Interviewer: The target is an HPt domain-containing protein from an unclassified Marinomonas.

Target sequence: MSELIDKKAITLLISQLGLAMVTEVVEAFVPDAQQNVLFLQTHWQMDQGKALRIKSHSLKSSSANIGFKQLSSLAKKLEECCLSNSEHEFNKHREELDELSQVLEASINELALMGLAQRKL

Starting nanobody, numbered sequentially along the chain: QVQLQESGGGVVGPGGSLRLACAFSGRTASDFDSAWFRQTPGEERDFVAAIWADEDLTSYGDFVEGRFTITRDNAKNTVNLQMNFLKPEDTADYYCAALVYDRGYRSKEYWGQGTQVTVSS

This is the structural model for those sequences.
Amino acid sequence: MSELIDKKAITLLISQLGLAMVTEVVEAFVPDAQQNVLFLQTHWQMDQGKALRIKSHSLKSSSANIGFKQLSSLAKKLEECCLSNSEHEFNKHREELDELSQVLEASINELALMGLAQRKL
Amino acid sequence: QVQLQESGGGVVGPGGSLRLACAFSGRTASDFDSAWFRQTPGEERDFVAAIWADEDLTSYGDFVEGRFTITRDNAKNTVNLQMNFLKPEDTADYYCAALVYDRGYRSKEYWGQGTQVTVSS
Repeated sequence: MSELIDKKAITLLISQLGLAMVTEVVEAFVPDAQQNVLFLQTHWQMDQGKALRIKSHSLKSSSANIGFKQLSSLAKKLEECCLSNSEHEFNKHREELDELSQVLEASINELALMGLAQRKL
Repeated sequence: QVQLQESGGGVVGPGGSLRLACAFSGRTASDFDSAWFRQTPGEERDFVAAIWADEDLTSYGDFVEGRFTITRDNAKNTVNLQMNFLKPEDTADYYCAALVYDRGYRSKEYWGQGTQVTVSS
């Protein structure tokens, strides 16, 4: 099973900035990531390739910066497909696309357990 | 089936110490991200401390201020919370929680029944 969170990087960041500051950064990231994931999943069509590439790149970069390691890896795979000229290559990572919301939710749940995100009961 | 059982709660004077234990059954504690939360009536659960599954990396709520230490004891299959310099505001029900991922990035979240800590003047 792939590592969802870059645990060493985020623990180091907590040691440098404090739990509260890192939590604020995570909580600001989450709604933007959810919107990007929704856009990618609902607009995945070849004629949207440039918009999809922008969203995939944004998700990849923001995820990597705060330690959402698996989400960033999936977003990178999707970014690479966005300007493909064939339907086969464009949809090469369809399973990864379908899993984005599950990966994001699992990553949020792990961080919530570790005190870095708000729990929604 | 995984079950968590807390123990070690009780009544102590200000400045005192208690050691809580969260015993895992059914599976090895080291497989889980584990955490302690606390709750007073009518409030949401507050994050206290956490320890990551793969390593002895830890995080603490800001209110802990170095007074508590979370550890994993693989021989006893427990996750423990040493609480020192206890204050009346530490009075709460303390819950342990654990998180593991199954196939497809779905998380399984487990909670104990809680143990009461009372710090009386």

Designer: All structures and outcomes here come from computer predictions, not measurements.

Interviewer: In the binder's CDR1, A35 rests against target L113. Is A35T something I'd regret ordering?

Designer: Not really; predicted binding is about the same. Threonine keeps the L113 contact and hydrogen-bonds to its backbone. There seems to be room for it but no net benefit, so we keep alanine.

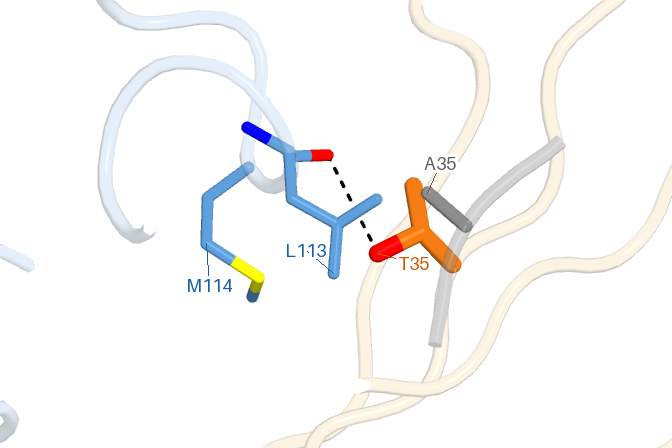
A35T beside target L113 and M114, with the old side chain gray, the new one orange and target residues blue. Dashes in these pictures mark polar contacts in a single prediction; some don't hold up in repeat predictions, and the text doesn't count them.

Interviewer: Binder E109, in CDR3, forms a salt bridge with target R119. With E109L, how would the mutant fare?

Designer: Far better, the prediction says. Leucine gives up the bridge and settles against target L121. Binder W52 also reaches target I5, while binder D33 loses its bridge to target K7. Burying nonpolar surface may be worth more here than a charge pair competing with water. This becomes the working design.

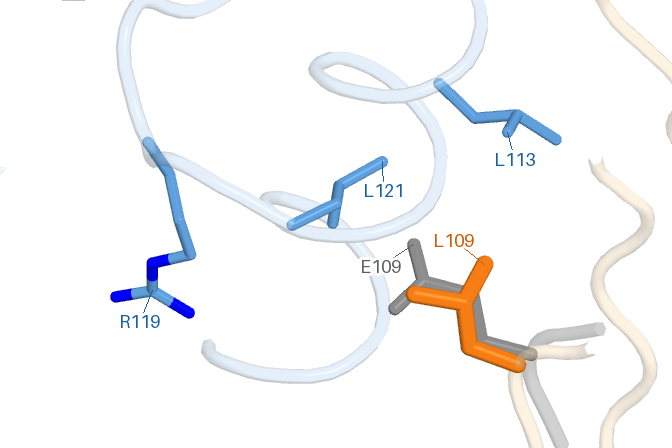
E109L with target L113, R119 and L121.

Interviewer: Binder D33, in CDR1, lies against target E110, negative beside negative. Is D33T likely to be harmful?

Designer: No, likely neutral. Threonine hydrogen-bonds to E110 and touches target L113 and M114. However, binder D54 loses its salt bridge to target K7, and binder Y105 its hydrogen bond to target Q70. Gains and losses may cancel, and D33 stays.

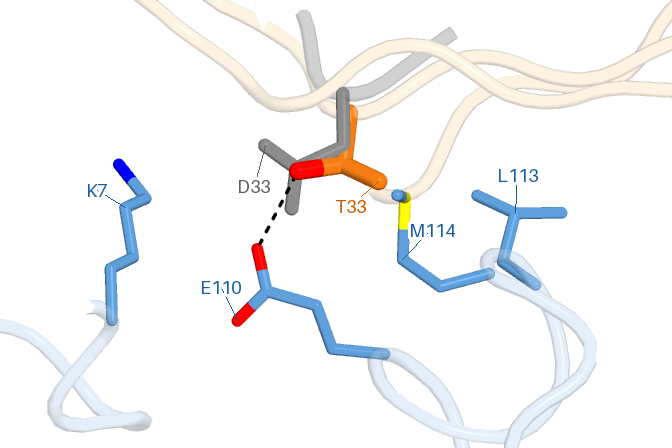
D33T among target K7, E110, L113 and M114.

Interviewer: In CDR2, binder W52 touches target I5, K7, E110 and M114. How's binding affected by W52F?

Designer: Negatively, in the prediction. Phenylalanine holds K7 and M114 but no longer reaches I5 or E110, and binder A50 comes away from M114. Salt bridges shift around too. The smaller ring probably covers this patch less well, so we keep tryptophan.

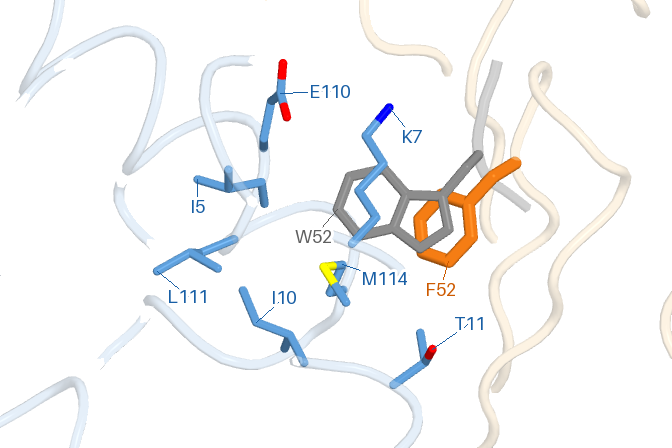
W52F with surrounding target residues, including I5, K7, E110 and M114.

Interviewer: Binder L99, in CDR3, sits against target N109, E110 and L113. What is the impact of L99H?

Designer: Predicted binding strength decreases. Histidine keeps E110 and L113 but loses N109, and nearby binder Y101 loses its hydrogen bond to the backbone of target A106. A flat, polar ring seems to fit this helical surface less well than leucine, which stays.

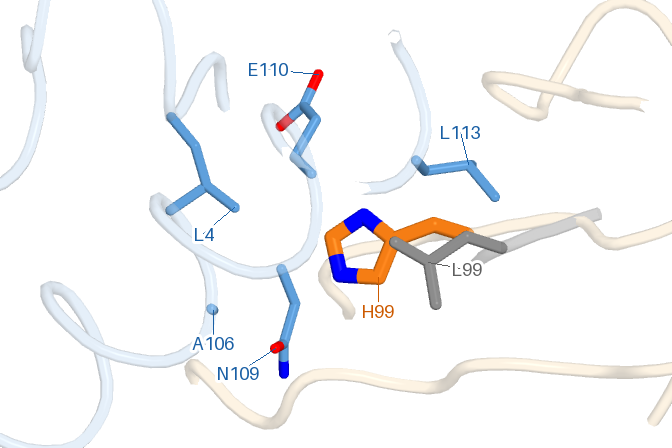
L99H with target L4, A106, N109, E110 and L113.

Interviewer: The next mutant combines W52Y, A97V, L99F and Y105F. We've seen what W52 and L99 touch. In CDR3, A97 grazes target L113, while Y105 contacts target L4, Q70, Q102 and V103 and hydrogen-bonds to Q70. What would you anticipate?

Designer: A large decline in predicted binding, with no reliable placement of the binder and so no contacts to read. Several well-packed side chains change at once, and I can't assign the blame to any one. None is kept.

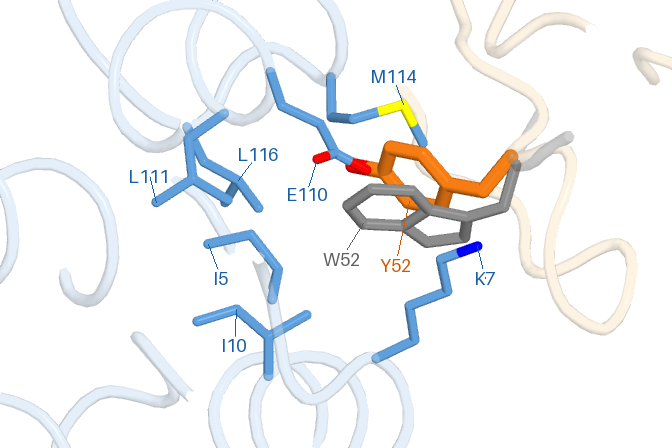
W52Y, with the mutant overlaid on the earlier design's pose, near target I5, K7, I10, E110 and M114.

Interviewer: Back to binder A35, against target L113. Would I regret ordering A35D?

Designer: Probably; predicted binding gets far worse, and no dependable binding arrangement emerges. Since threonine is tolerated, I suspect the charge: a carboxylate pressed against leucine would lose its water with no positive partner in return. Alanine stays.

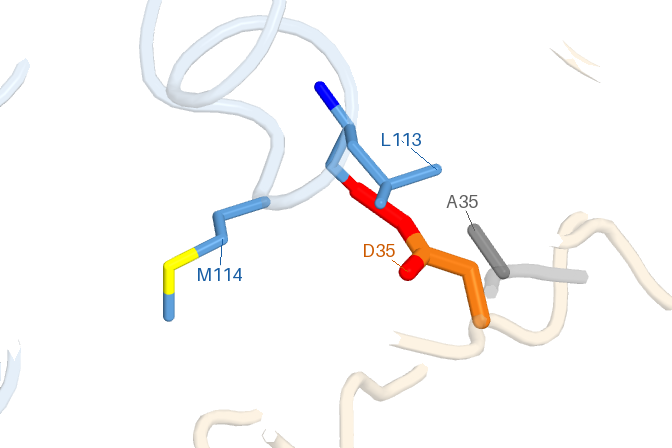
A35D next to target L113 and M114.

Interviewer: Were the binder to carry D33Y, replacing the aspartate beside target E110, how would it compare with the working design?

Designer: Likely far worse, and again the binder's position is uncertain. Aspartate and threonine both fit here, so the bulky ring may simply lack room. We leave it out.

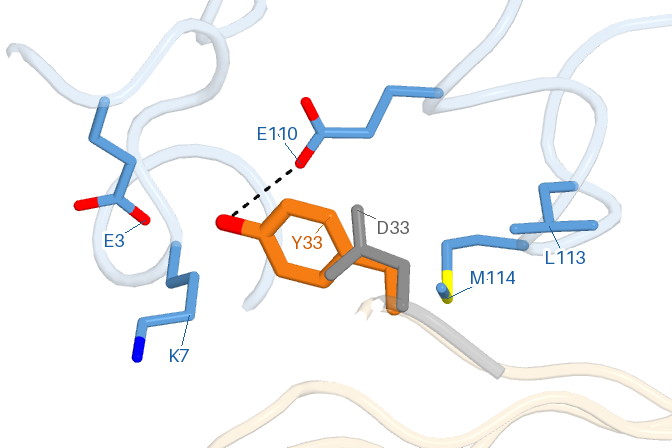
D33Y with target E3, K7, E110, L113 and M114.

Interviewer: Take D31R, S34V, E55D and L99T together. In CDR1, D31 has no consistent contact and S34 brushes target L113. In CDR2, E55 skims target K7, while L99 meets target N109, E110 and L113. Is the set likely to be harmful?

Designer: Yes, the predicted loss is large. R31 and V34 make no lasting contact, D55 only grazes target K8, and T99 retains just L113. Binder Y101 also leaves target A106. Shortening residue 99 is a plausible cause, but this mutant doesn't isolate it. The whole set is dropped.

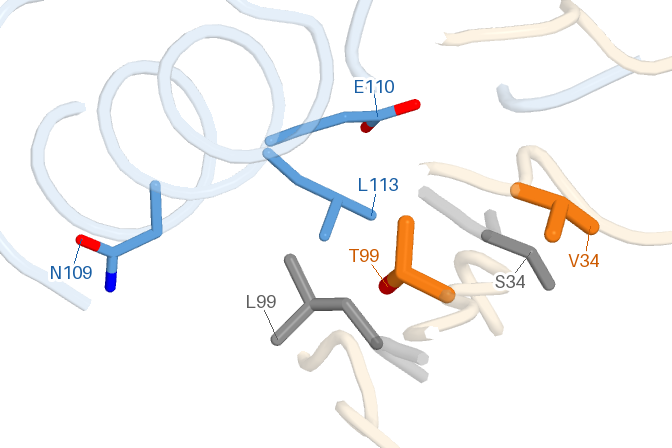
L99T and S34V near target N109, E110 and L113.

Interviewer: Binder I51, in CDR2, makes only glancing contact with target M114. How does I51G affect binding?

Designer: Negatively, as modelled. Glycine is just as marginal a contact, and binder D33 even regains its bridge to target K7, so the contacts don't explain it. Perhaps isoleucine supports the strand carrying W52. We keep it.

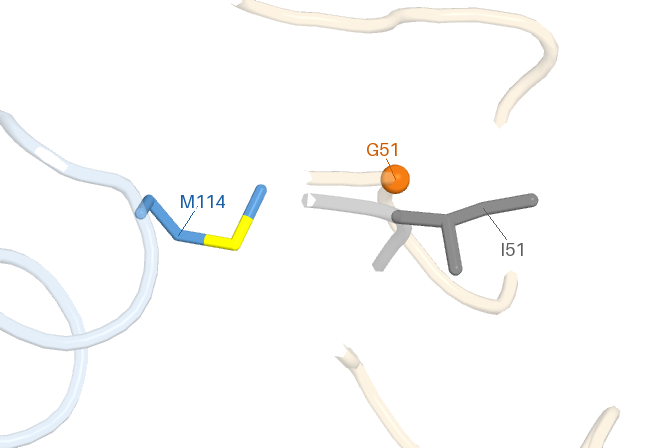
I51G near target M114.

Interviewer: Binder G104, in CDR3, just brushes target Q102. What's the impact of G104N?

Designer: Predicted binding strength increases. Asparagine still hardly meets Q102. Elsewhere, binder S107 gains a hydrogen bond to target N109, binder Y101 leaves target A106, and binder D54 loses its bridge to target K7. That offers no clear explanation, though the loop may settle differently. The working design now includes G104N.

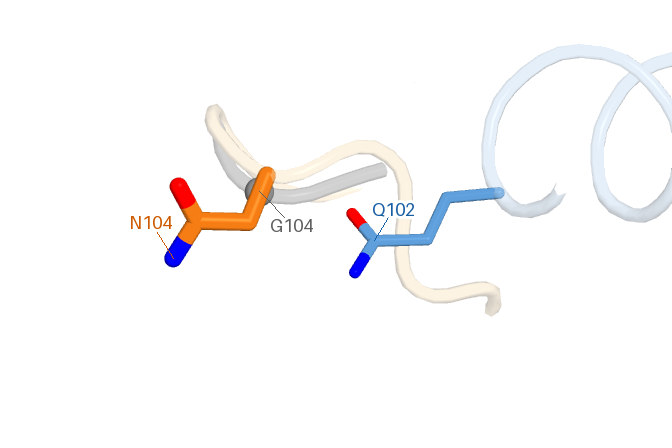
G104N near target Q102.

Interviewer: Binder D33 still lies against target E110. If you tried D33T in this working design, what would you anticipate?

Designer: A decline in predicted binding. Threonine again hydrogen-bonds to E110 and touches target L113 and M114, but this time binder L99 loses L113, which might be the cost. The same local contacts can accompany different outcomes in different backgrounds. Aspartate stays.

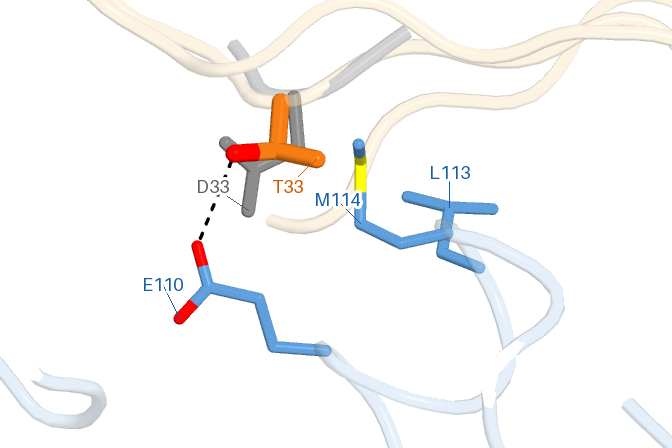
D33T with target E110, L113 and M114.

Interviewer: Now I51M, S59T, Y101N and N104D. Binder I51 grazes target M114, and S59, also in CDR2, hydrogen-bonds to that residue's backbone. Binder Y101 now touches target M1 and L4, bonding to L4's backbone, and N104 brushes target Q102. Would I regret ordering this mutant?

Designer: No, it improves predicted binding. T59 keeps the backbone bond and adds contact with target L19, and binder D54 recovers its bridge to target K7. N101 keeps only the packing against L4, while M51 and D104 remain peripheral. Threonine's extra methyl could suit a leucine neighbor, but no single change can take the credit. All four enter the working design.

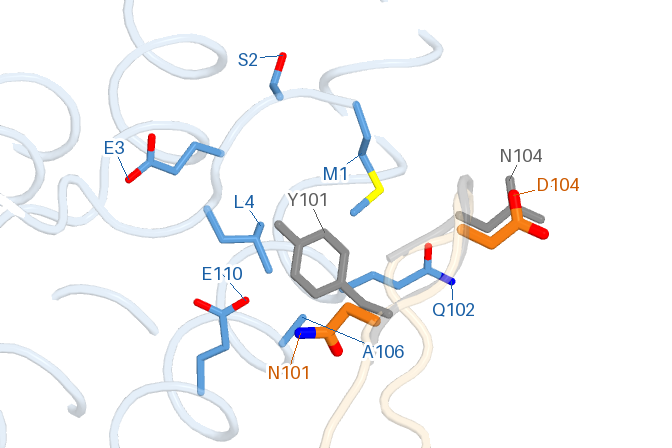
Y101N and N104D with target residues including M1, L4, Q102 and A106.

Interviewer: Binder Y105 lies against target L4, Q70, Q102 and V103, with a hydrogen bond to Q70. How would Y105W fare against the working design?

Designer: Likely on par. Tryptophan covers the same residues without the hydrogen bond. Either that bond matters little or the broader ring makes up for it. Tyrosine stays.

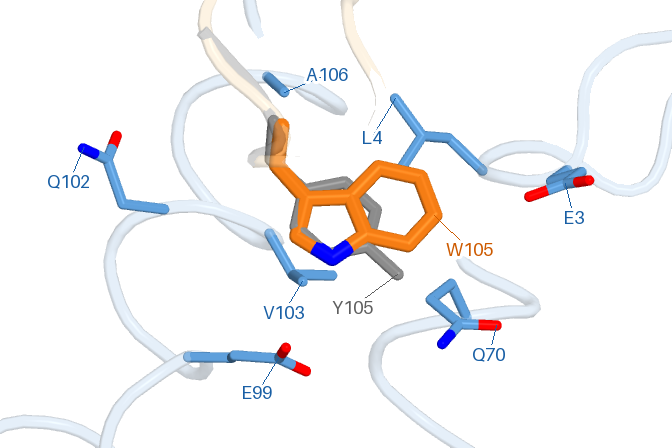
Y105W with surrounding target residues, including L4, Q70, Q102 and V103.

Interviewer: Binder W52 now contacts target K7, I10 and M114. Is W52E likely to be harmful?

Designer: Yes, likely harmful. Glutamate forms a salt bridge with K7, hydrogen-bonds to the backbone of target M1 and still touches M114, but it loses I10. As with phenylalanine, the likely problem is losing tryptophan's broad surface, and the new polar bonds don't seem to repay that. W52 remains.

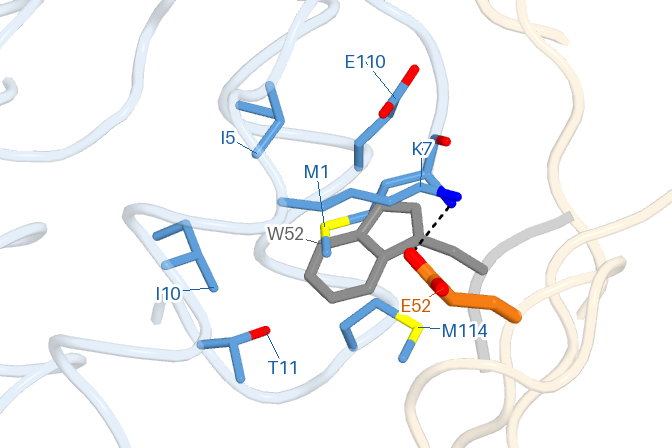
W52E with nearby target residues, including M1, K7, I10 and M114.

Interviewer: Binder D104 has only slight contact with target Q102. How's binding affected by D104R?

Designer: It isn't, really, in the prediction. Arginine stays equally peripheral. Indifference to a charge reversal suggests that this side chain mostly faces water. We keep aspartate.

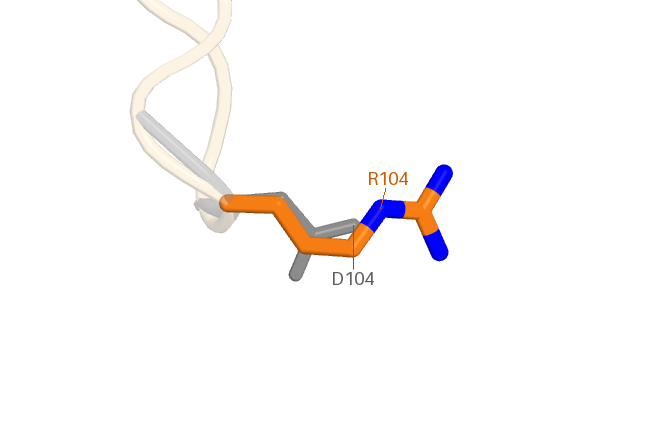
D104R, with no target residue close enough to be drawn.

Interviewer: Return to binder Y105, against target L4, Q70, Q102 and V103. What is the impact of Y105L?

Designer: Predicted binding strength decreases. Leucine reaches only V103, and binder L99 and S107 both lose target N109. Given that tryptophan is tolerated, a large ring seems necessary to span this patch and perhaps steady the rest of CDR3. Tyrosine stays.

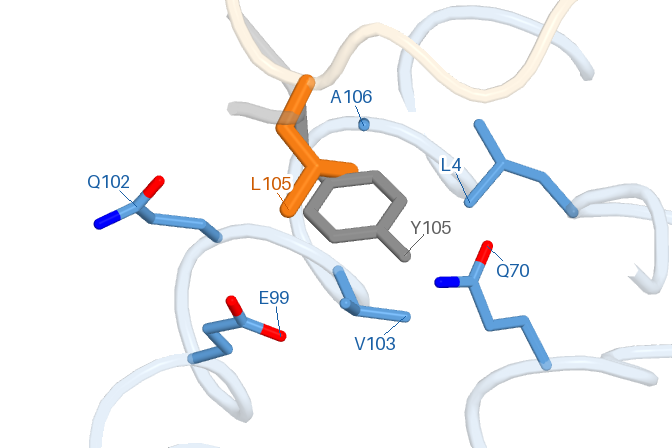
Y105L with surrounding target residues, including L4, Q70, Q102 and V103.

Interviewer: Which design comes out best overall?

Designer: The one carrying I51M, S59T, Y101N, G104D and E109L relative to the start. Its modelled interface is confident, and its predicted binding is far better than the starting nanobody's.

Its sequence: QVQLQESGGGVVGPGGSLRLACAFSGRTASDFDSAWFRQTPGEERDFVAAMWADEDLTTYGDFVEGRFTITRDNAKNTVNLQMNFLKPEDTADYYCAALVNDRDYRSKLYWGQGTQVTVSS

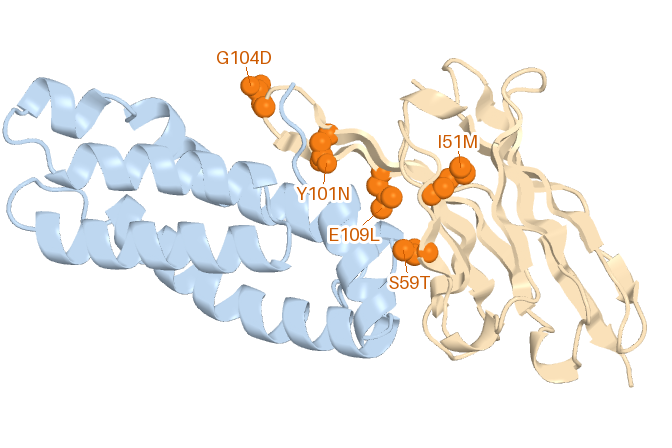
The whole final complex, with the target pale blue, the binder pale orange and side chains that differ from the start as orange spheres.

Interviewer: What does this target want from a binder?

Designer: The predictions favor close, largely nonpolar packing. On the binder, that means tryptophan at 52 over target K7, I10 and M114, leucine at 99 against target N109, E110 and L113, and tyrosine or tryptophan at 105 across target L4, Q70, Q102 and V103. Leucine at 109, meeting target L121, gives the largest predicted gain from a single change.

Binder A35, F37, F47 and A50 complete the packing around target L113 and M114. Polar links accompany it, though none is tested alone: binder T59 to the backbone of target M114, binder S107 to target N109, and binder D54 and E44 to target K7 and K120. Binder position 104 accepts either charge.

The predictions argue against a bulky ring at binder position 33, a negative charge at 35, glycine at 51, histidine at 99, and smaller side chains at 52 or 105. Nor do they reliably reward an extra hydrogen bond or salt bridge, especially one that costs packing.